A tyrosine near the end of the target chain stands at the centre of this binding site, among leucines and charged side chains. The target is an IPExxxVDY family protein from Capnocytophaga, and the binder is a helical minibinder of 94 residues. Nothing here is measured: a model predicts every structure and every effect on binding.

Target sequence: MALLKLNKNELINYQLIGIETPLPDYKLAYKLNQKLHIQLAKHKDYEPLIATNHQYHSYYTWQDPATDLKWHCISNKMLIEGTPNQLFGIEYLIDKYKTIDYFLKIDTLDTDLCNANTIMQQLMPLKCKIIDPNKLNLKHNYIFQEC

Starting binder: SEEEEKELKEELVFLILLELRKHLDKEQRRELYEALKTLSIEELEEIAENMEDKSPKDVLKSVAKKVAKKEGAAEEAESIEKIVEDVEEAEEEQ

This is the structural model for those sequences.
Amino acid sequence: MALLKLNKNELINYQLIGIETPLPDYKLAYKLNQKLHIQLAKHKDYEPLIATNHQYHSYYTWQDPATDLKWHCISNKMLIEGTPNQLFGIEYLIDKYKTIDYFLKIDTLDTDLCNANTIMQQLMPLKCKIIDPNKLNLKHNYIFQEC
Amino acid sequence: SEEEEKELKEELVFLILLELRKHLDKEQRRELYEALKTLSIEELEEIAENMEDKSPKDVLKSVAKKVAKKEGAAEEAESIEKIVEDVEEAEEEQ
């Protein structure tokens, strides 16, 4: 059962911040753009291949033309249509983190280029926490690799 | 337990998917995922062990061979065989 270590160098090429906020996606993206001086824009037709049955999670992205650094803001929660006997359900992109509303993913490990701790300070008073990608299972790592 | 088996199978499926993802487009990755789900844990372990020694094309051929033997997996077998043909054609055109 030791094969899993062979994949880590290709899996973990990003930093990840979980955000807990009642803000809708467009208001969060605006706030992130203001506070971090980035230009997240809504991505059309995003559908996670593996995790959902034709469901769309809100996805904002931006690639900085100066650095080629790519930023992603992805909703964790999607309300799904209920049956007559059930009001509704919630589908999670990452079911391990049910309290997280959005993931901010930054495609670099270079802390001189982008540092998650510095980003969290800039986002105050938004409730944020750093998520260690090494603690994700392979299914969840696959989901973030598809972004 | 049944839950432990389910988790092990899922880990093996995504291990194989992660190793092969760069060689496949989005639709092919979905088709591979469905094909791998038809296999037993023993079959998935065999594929995973062989990935260190075999090319991505040869791993895909191994998956196709195993899926073709599964009853009730005709759609998945057809899909994975198509993926193998597409990969072989791309290599020959280079």

Every swap is made in the binder, on the best design so far, and judged against that design.

## Design 1: L8F, E19G, R21Q

Q: Binder R21 rests on target Y142, while L8 and E19 have no steady partner. Should L8F, E19G and R21Q together be considered a downgrade?

A: Yes, a predicted downgrade. The binder shifts, with Q21 only grazing target Y142 and Q145, and G19 grazing target L3. Reduced packing or a helix-loosening glycine could be responsible.

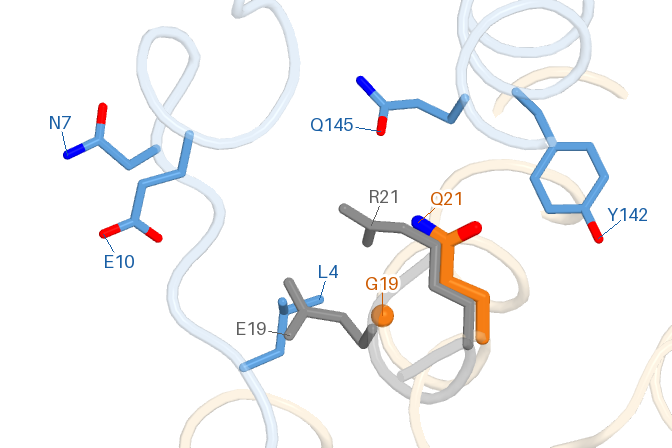
R21Q and E19G near target L4, N7, Y142 and Q145, with old side chains gray, new ones orange and target residues blue. Throughout, dashed lines are the polar contacts of just the one model drawn; only those that persist from model to model count as bonds in the text.

## Design 2: F14I

Q: Binder F14, on helix 1, lies against target L138, K139 and Y142. In the model, does F14I tighten or loosen the complex?

A: It loosens the modelled complex greatly. Isoleucine keeps those neighbours and adds target I50, though binder L15 loses target L4. A branched side chain probably cannot replace the flat ring.

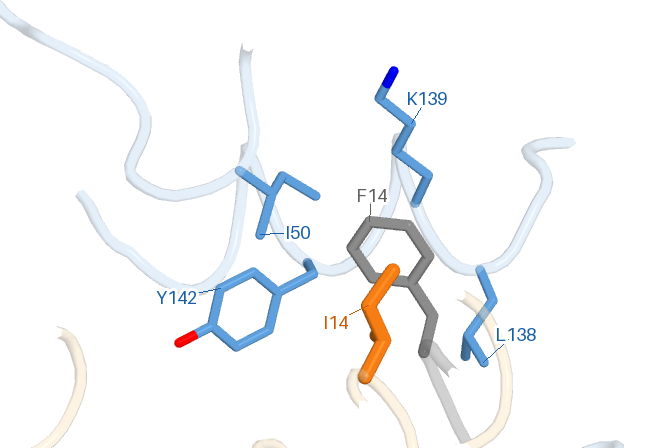
F14I among target I50, L138, K139 and Y142.

## Design 3: F14Y

Q: Is F14Y, which adds a hydroxyl to that same ring, likely to harm binding?

A: No, it is predicted to be about neutral, and F14 stays. Tyrosine meets the same target residues, supporting the idea that the ring matters.

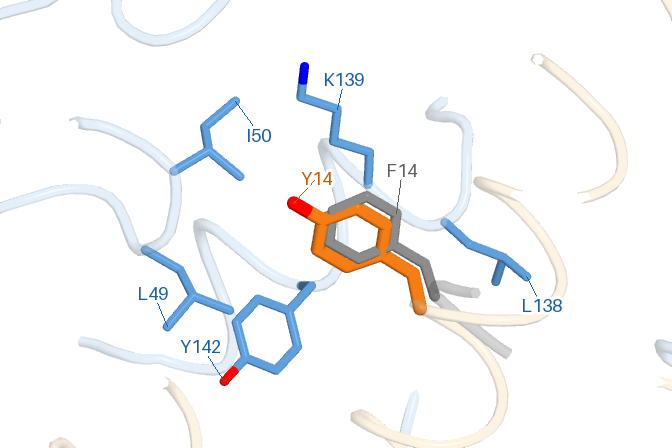
F14Y among target L49, I50, L138, K139 and Y142.

## Design 4: L18F, K22Y, E45D

Q: Binder L18 touches target L11, L138 and Y142, K22 has no steady partner, and E45, on helix 3, brushes target M1. Would L18F, K22Y and E45D make binding worse or better?

A: Far worse, by prediction. The binder shifts: F18 meets target Y142 and Q145, Y22 meets target C147, and D45 reaches target M1 and A2. Binder F14 loses target L138, and binder E10 loses its salt bridge to target K139. Phenylalanine may be too bulky at 18, but it is not tested alone.

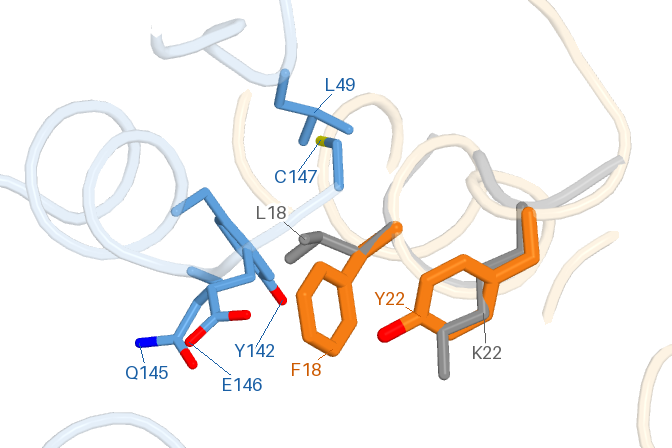
L18F and K22Y near target Y142, Q145 and C147, with the old binder laid onto the new pose.

## Design 5: K26R

Q: Binder K26, on helix 2, hydrogen-bonds to the backbone of target E47. Does K26R compromise binding?

A: No, predicted binding is essentially intact, and K26 stays. Arginine keeps that bond and adds a salt bridge to target E146, perhaps too exposed to water to help much.

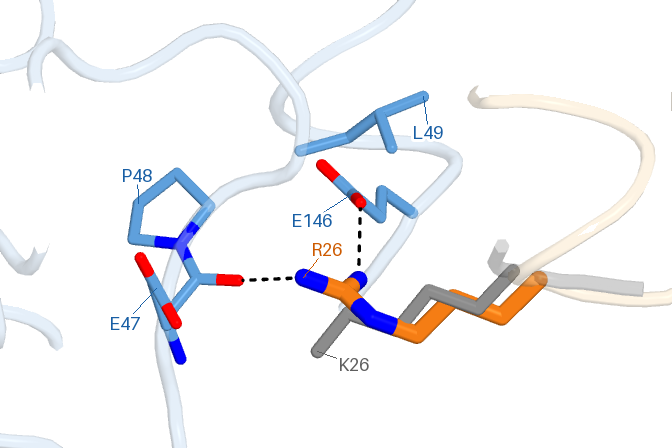
K26R beside target E47, P48, L49 and E146.

## Design 6: L17Y, K26I, R29M

Q: Binder L17 leans on target Y142, K26 bonds to target E47, and R29 forms a salt bridge with target E146. With L17Y, K26I and R29M, does the design bind less or more avidly?

A: Far less avidly, the model predicts, and it cannot place the binder reliably. Losing the polar links or crowding position 17 are both plausible causes.

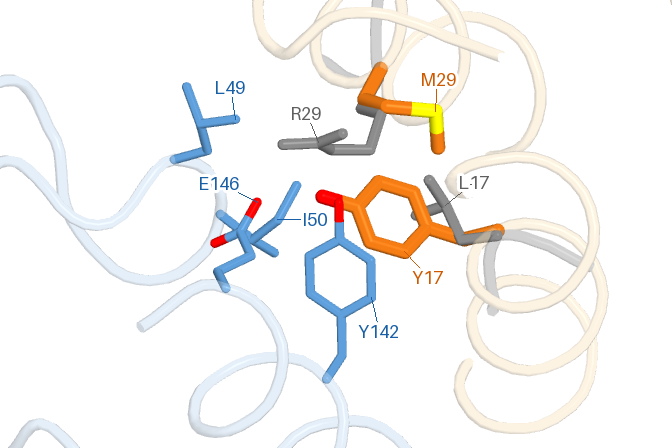
L17Y and R29M laid onto the earlier pose, near target L49, I50, Y142 and E146.

## Design 7: F14Q

Q: F14Q replaces the ring lying against target L138, K139 and Y142 with an amide. Is it a downgrade?

A: Yes, a large predicted downgrade, with no dependable binding position. A polar side chain probably covers this oily patch poorly.

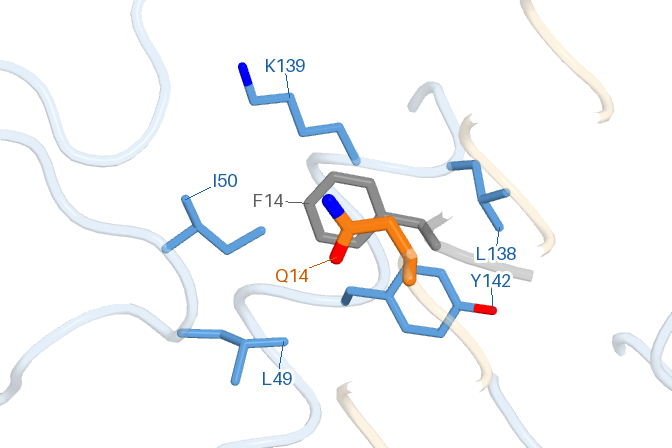
F14Q with target I50, L138, K139 and Y142.

## Design 8: K22H, R29E, E52D

Q: Binder R29, on helix 2, pairs with target E146, while K22 and loop residue E52 lack steady partners. Do K22H, R29E and E52D tighten or loosen the complex?

A: They loosen the modelled complex sharply. E29 touches target L49 and hydrogen-bonds to target Y142, but sits near the negative target E146. H22 and D52 remain unengaged, so repulsion is the leading suspect.

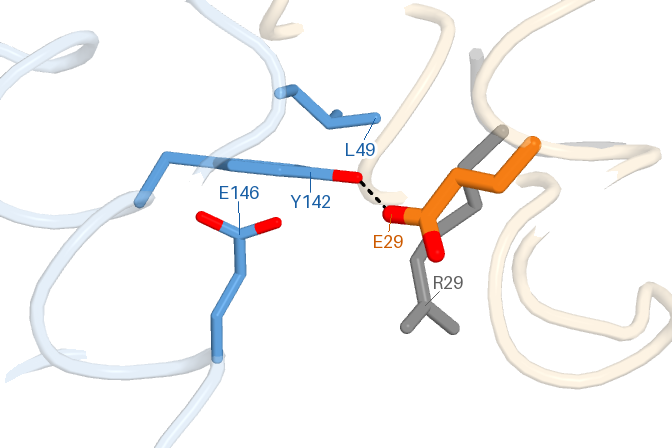
R29E beside target L49, Y142 and E146.

## Design 9: Y33V

Q: Binder Y33, on helix 2, only skims target I50. Is Y33V likely to be harmful?

A: Yes, it is predicted to be very harmful, and the binder's placement becomes uncertain. So light a contact does not explain this; the ring may also support the binder's fold.

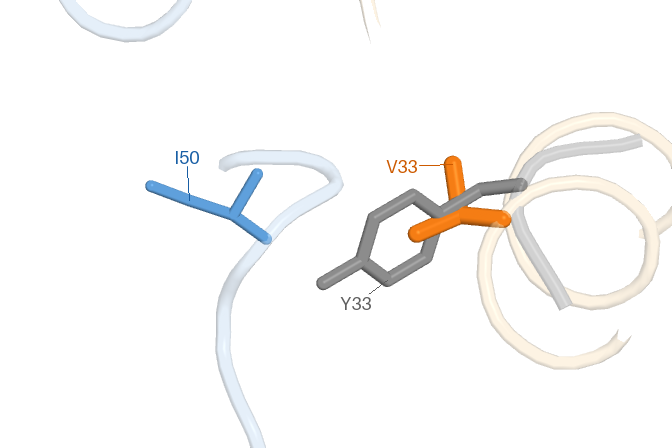
Y33V beside target I50.

## Design 10: E19Y

Q: Binder E19, on helix 1, has no steady target contact. Would E19Y make binding worse or better?

A: Better, by prediction, and this becomes the best design so far. Y19 merely brushes target L11, but binder R21 gains target Q145 and binder M51 gains target L6. Binder E10 loses its salt bridge, and binder L18 leaves target L11. The benefit may be indirect.

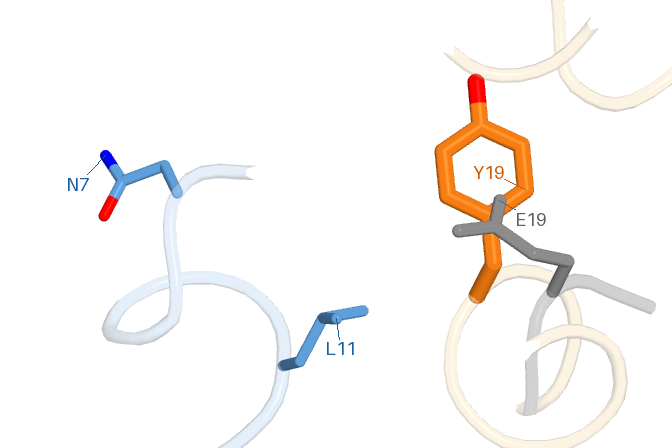
E19Y near target N7 and L11.

## Design 11: R29E

Q: Binder R29 now hydrogen-bonds to target Y142. Does R29E alone compromise binding?

A: Yes, predicted binding is badly compromised. Glutamate keeps that bond but lies near target E146, again suggesting repulsion, even though binder K26 now pairs with that residue.

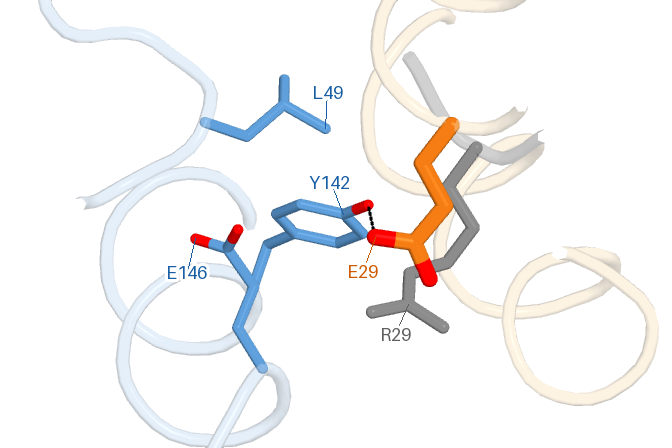
R29E with target L49, Y142 and E146.

## Design 12: L15P

Q: Binder L15, within helix 1, rests on target L138. Does the L15P variant bind less or more avidly?

A: Far less avidly, in the model. Proline touches target L3, L6 and L138, but binder E11 loses its hydrogen bond to the target L138 backbone. Proline probably distorts the helix.

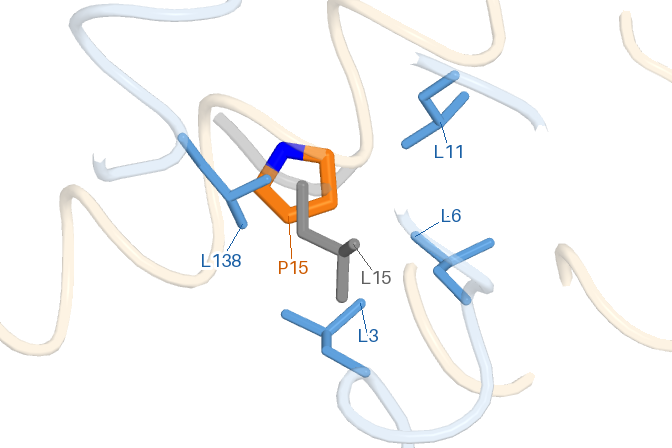
L15P among target L3, L6, L11 and L138.

## Design 13: L15Y, R21F, E49Q

Q: Binder L15 touches target L138, R21 hydrogen-bonds to target Q145, and loop residue E49 grazes target A2. Are L15Y, R21F and E49Q a downgrade?

A: No, a predicted upgrade, and all three are carried forward. Y15 meets target L6 and L138, F21 covers target Y142, Q145 and E146, and Q49 has no steady partner. Binder E10 and L18 recover the contacts lost in design 10. Broader packing may help, though no single swap can be credited.

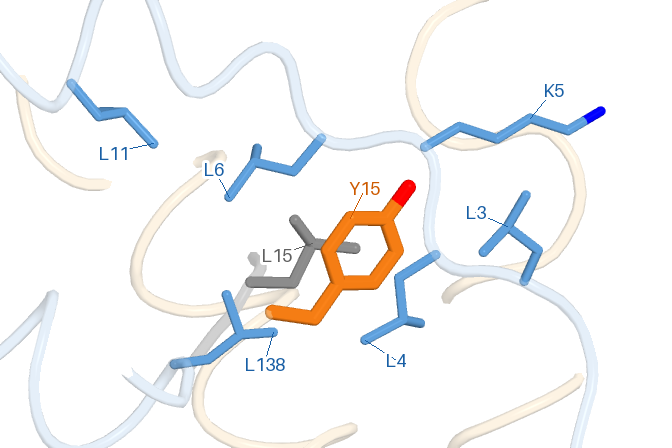
L15Y near target L3, L6, L11 and L138.

## Design 14: F14L, K22E, S79G

Q: Binder F14 still lies on target L138, K139 and Y142, while K22 and S79 (helix 5) are unengaged. Do F14L, K22E and S79G tighten or loosen the complex?

A: They loosen the modelled complex greatly. L14 gains target I50 and E22 hydrogen-bonds to target Q145, but binder positions 11, 14 and 18 lose links to target L138. The missing ring fits earlier results, although the other swaps may contribute.

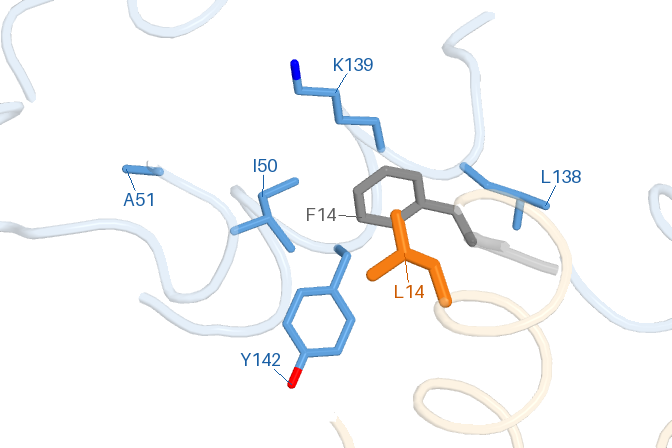
F14L among target I50, L138, K139 and Y142.

## Design 15: F21L

Q: Binder F21 covers target Y142, Q145 and E146. Is F21L likely to be harmful?

A: No, it is predicted to be beneficial, and it is kept. Leucine has the same neighbours, so contacts do not explain the gain; it may fit with less strain.

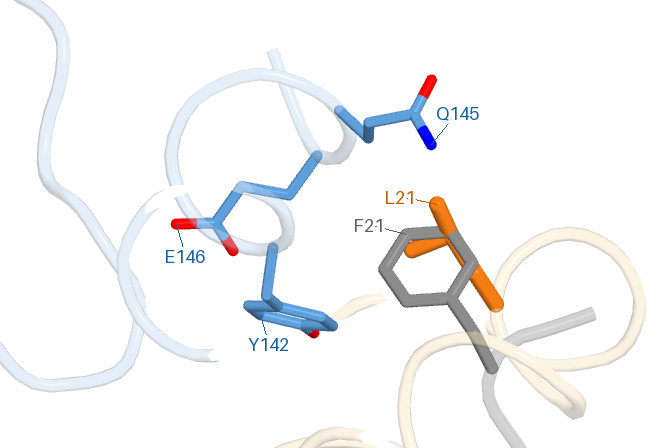
F21L against target Y142, Q145 and E146.

## Design 16: E11T

Q: Binder E11, on helix 1, touches target N137 and L138, hydrogen-bonding to the latter's backbone. Would E11T make binding worse or better?

A: Neither, as far as the model can tell, so E11 stays. Threonine still touches target L138 without the bond, which therefore seems dispensable.

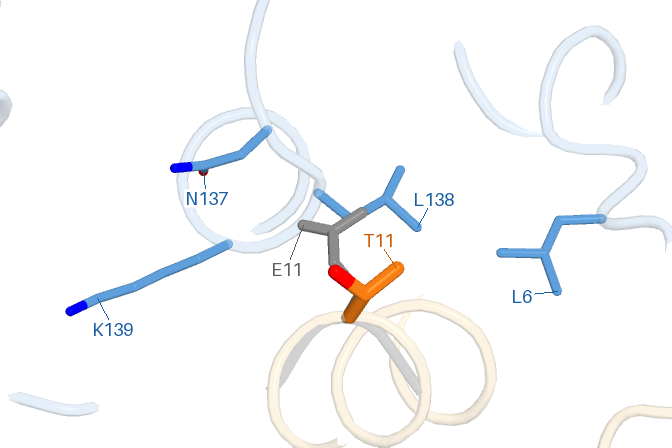
E11T near target L6, N137, L138 and K139.

## What this target wants

The best design overall is design 15, carrying L15Y, E19Y, R21L and E49Q. It is predicted to bind far better than the start, with a confidently modelled interface.

Final binder: SEEEEKELKEELVFYILLYLLKHLDKEQRRELYEALKTLSIEELEEIAQNMEDKSPKDVLKSVAKKVAKKEGAAEEAESIEKIVEDVEEAEEEQ

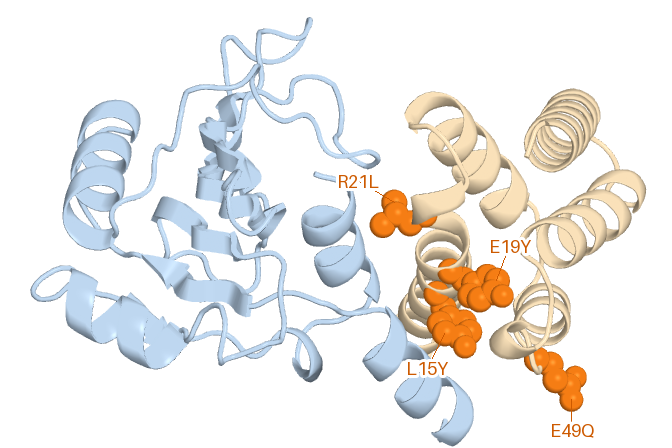
The final complex, with the target pale blue, the binder pale orange and the changed side chains as orange spheres.

The predictions favor a hydrophobic face on binder helix 1, laid over target L138 and Y142. They prefer an aromatic ring at 14 and leucine over phenylalanine at 21, alongside the retained leucines at 17 and 18. Tyrosine helps at 19 and is accommodated at 15, while 11 accepts glutamate or threonine.

On binder helix 2, they favor lysine or arginine at 26 by target E47, arginine at 29 near target Y142 and E146, and tyrosine at 33 against target L49 and I50. They argue against removing the ring at 14 or 33, putting proline at 15, or placing a negative charge at 29.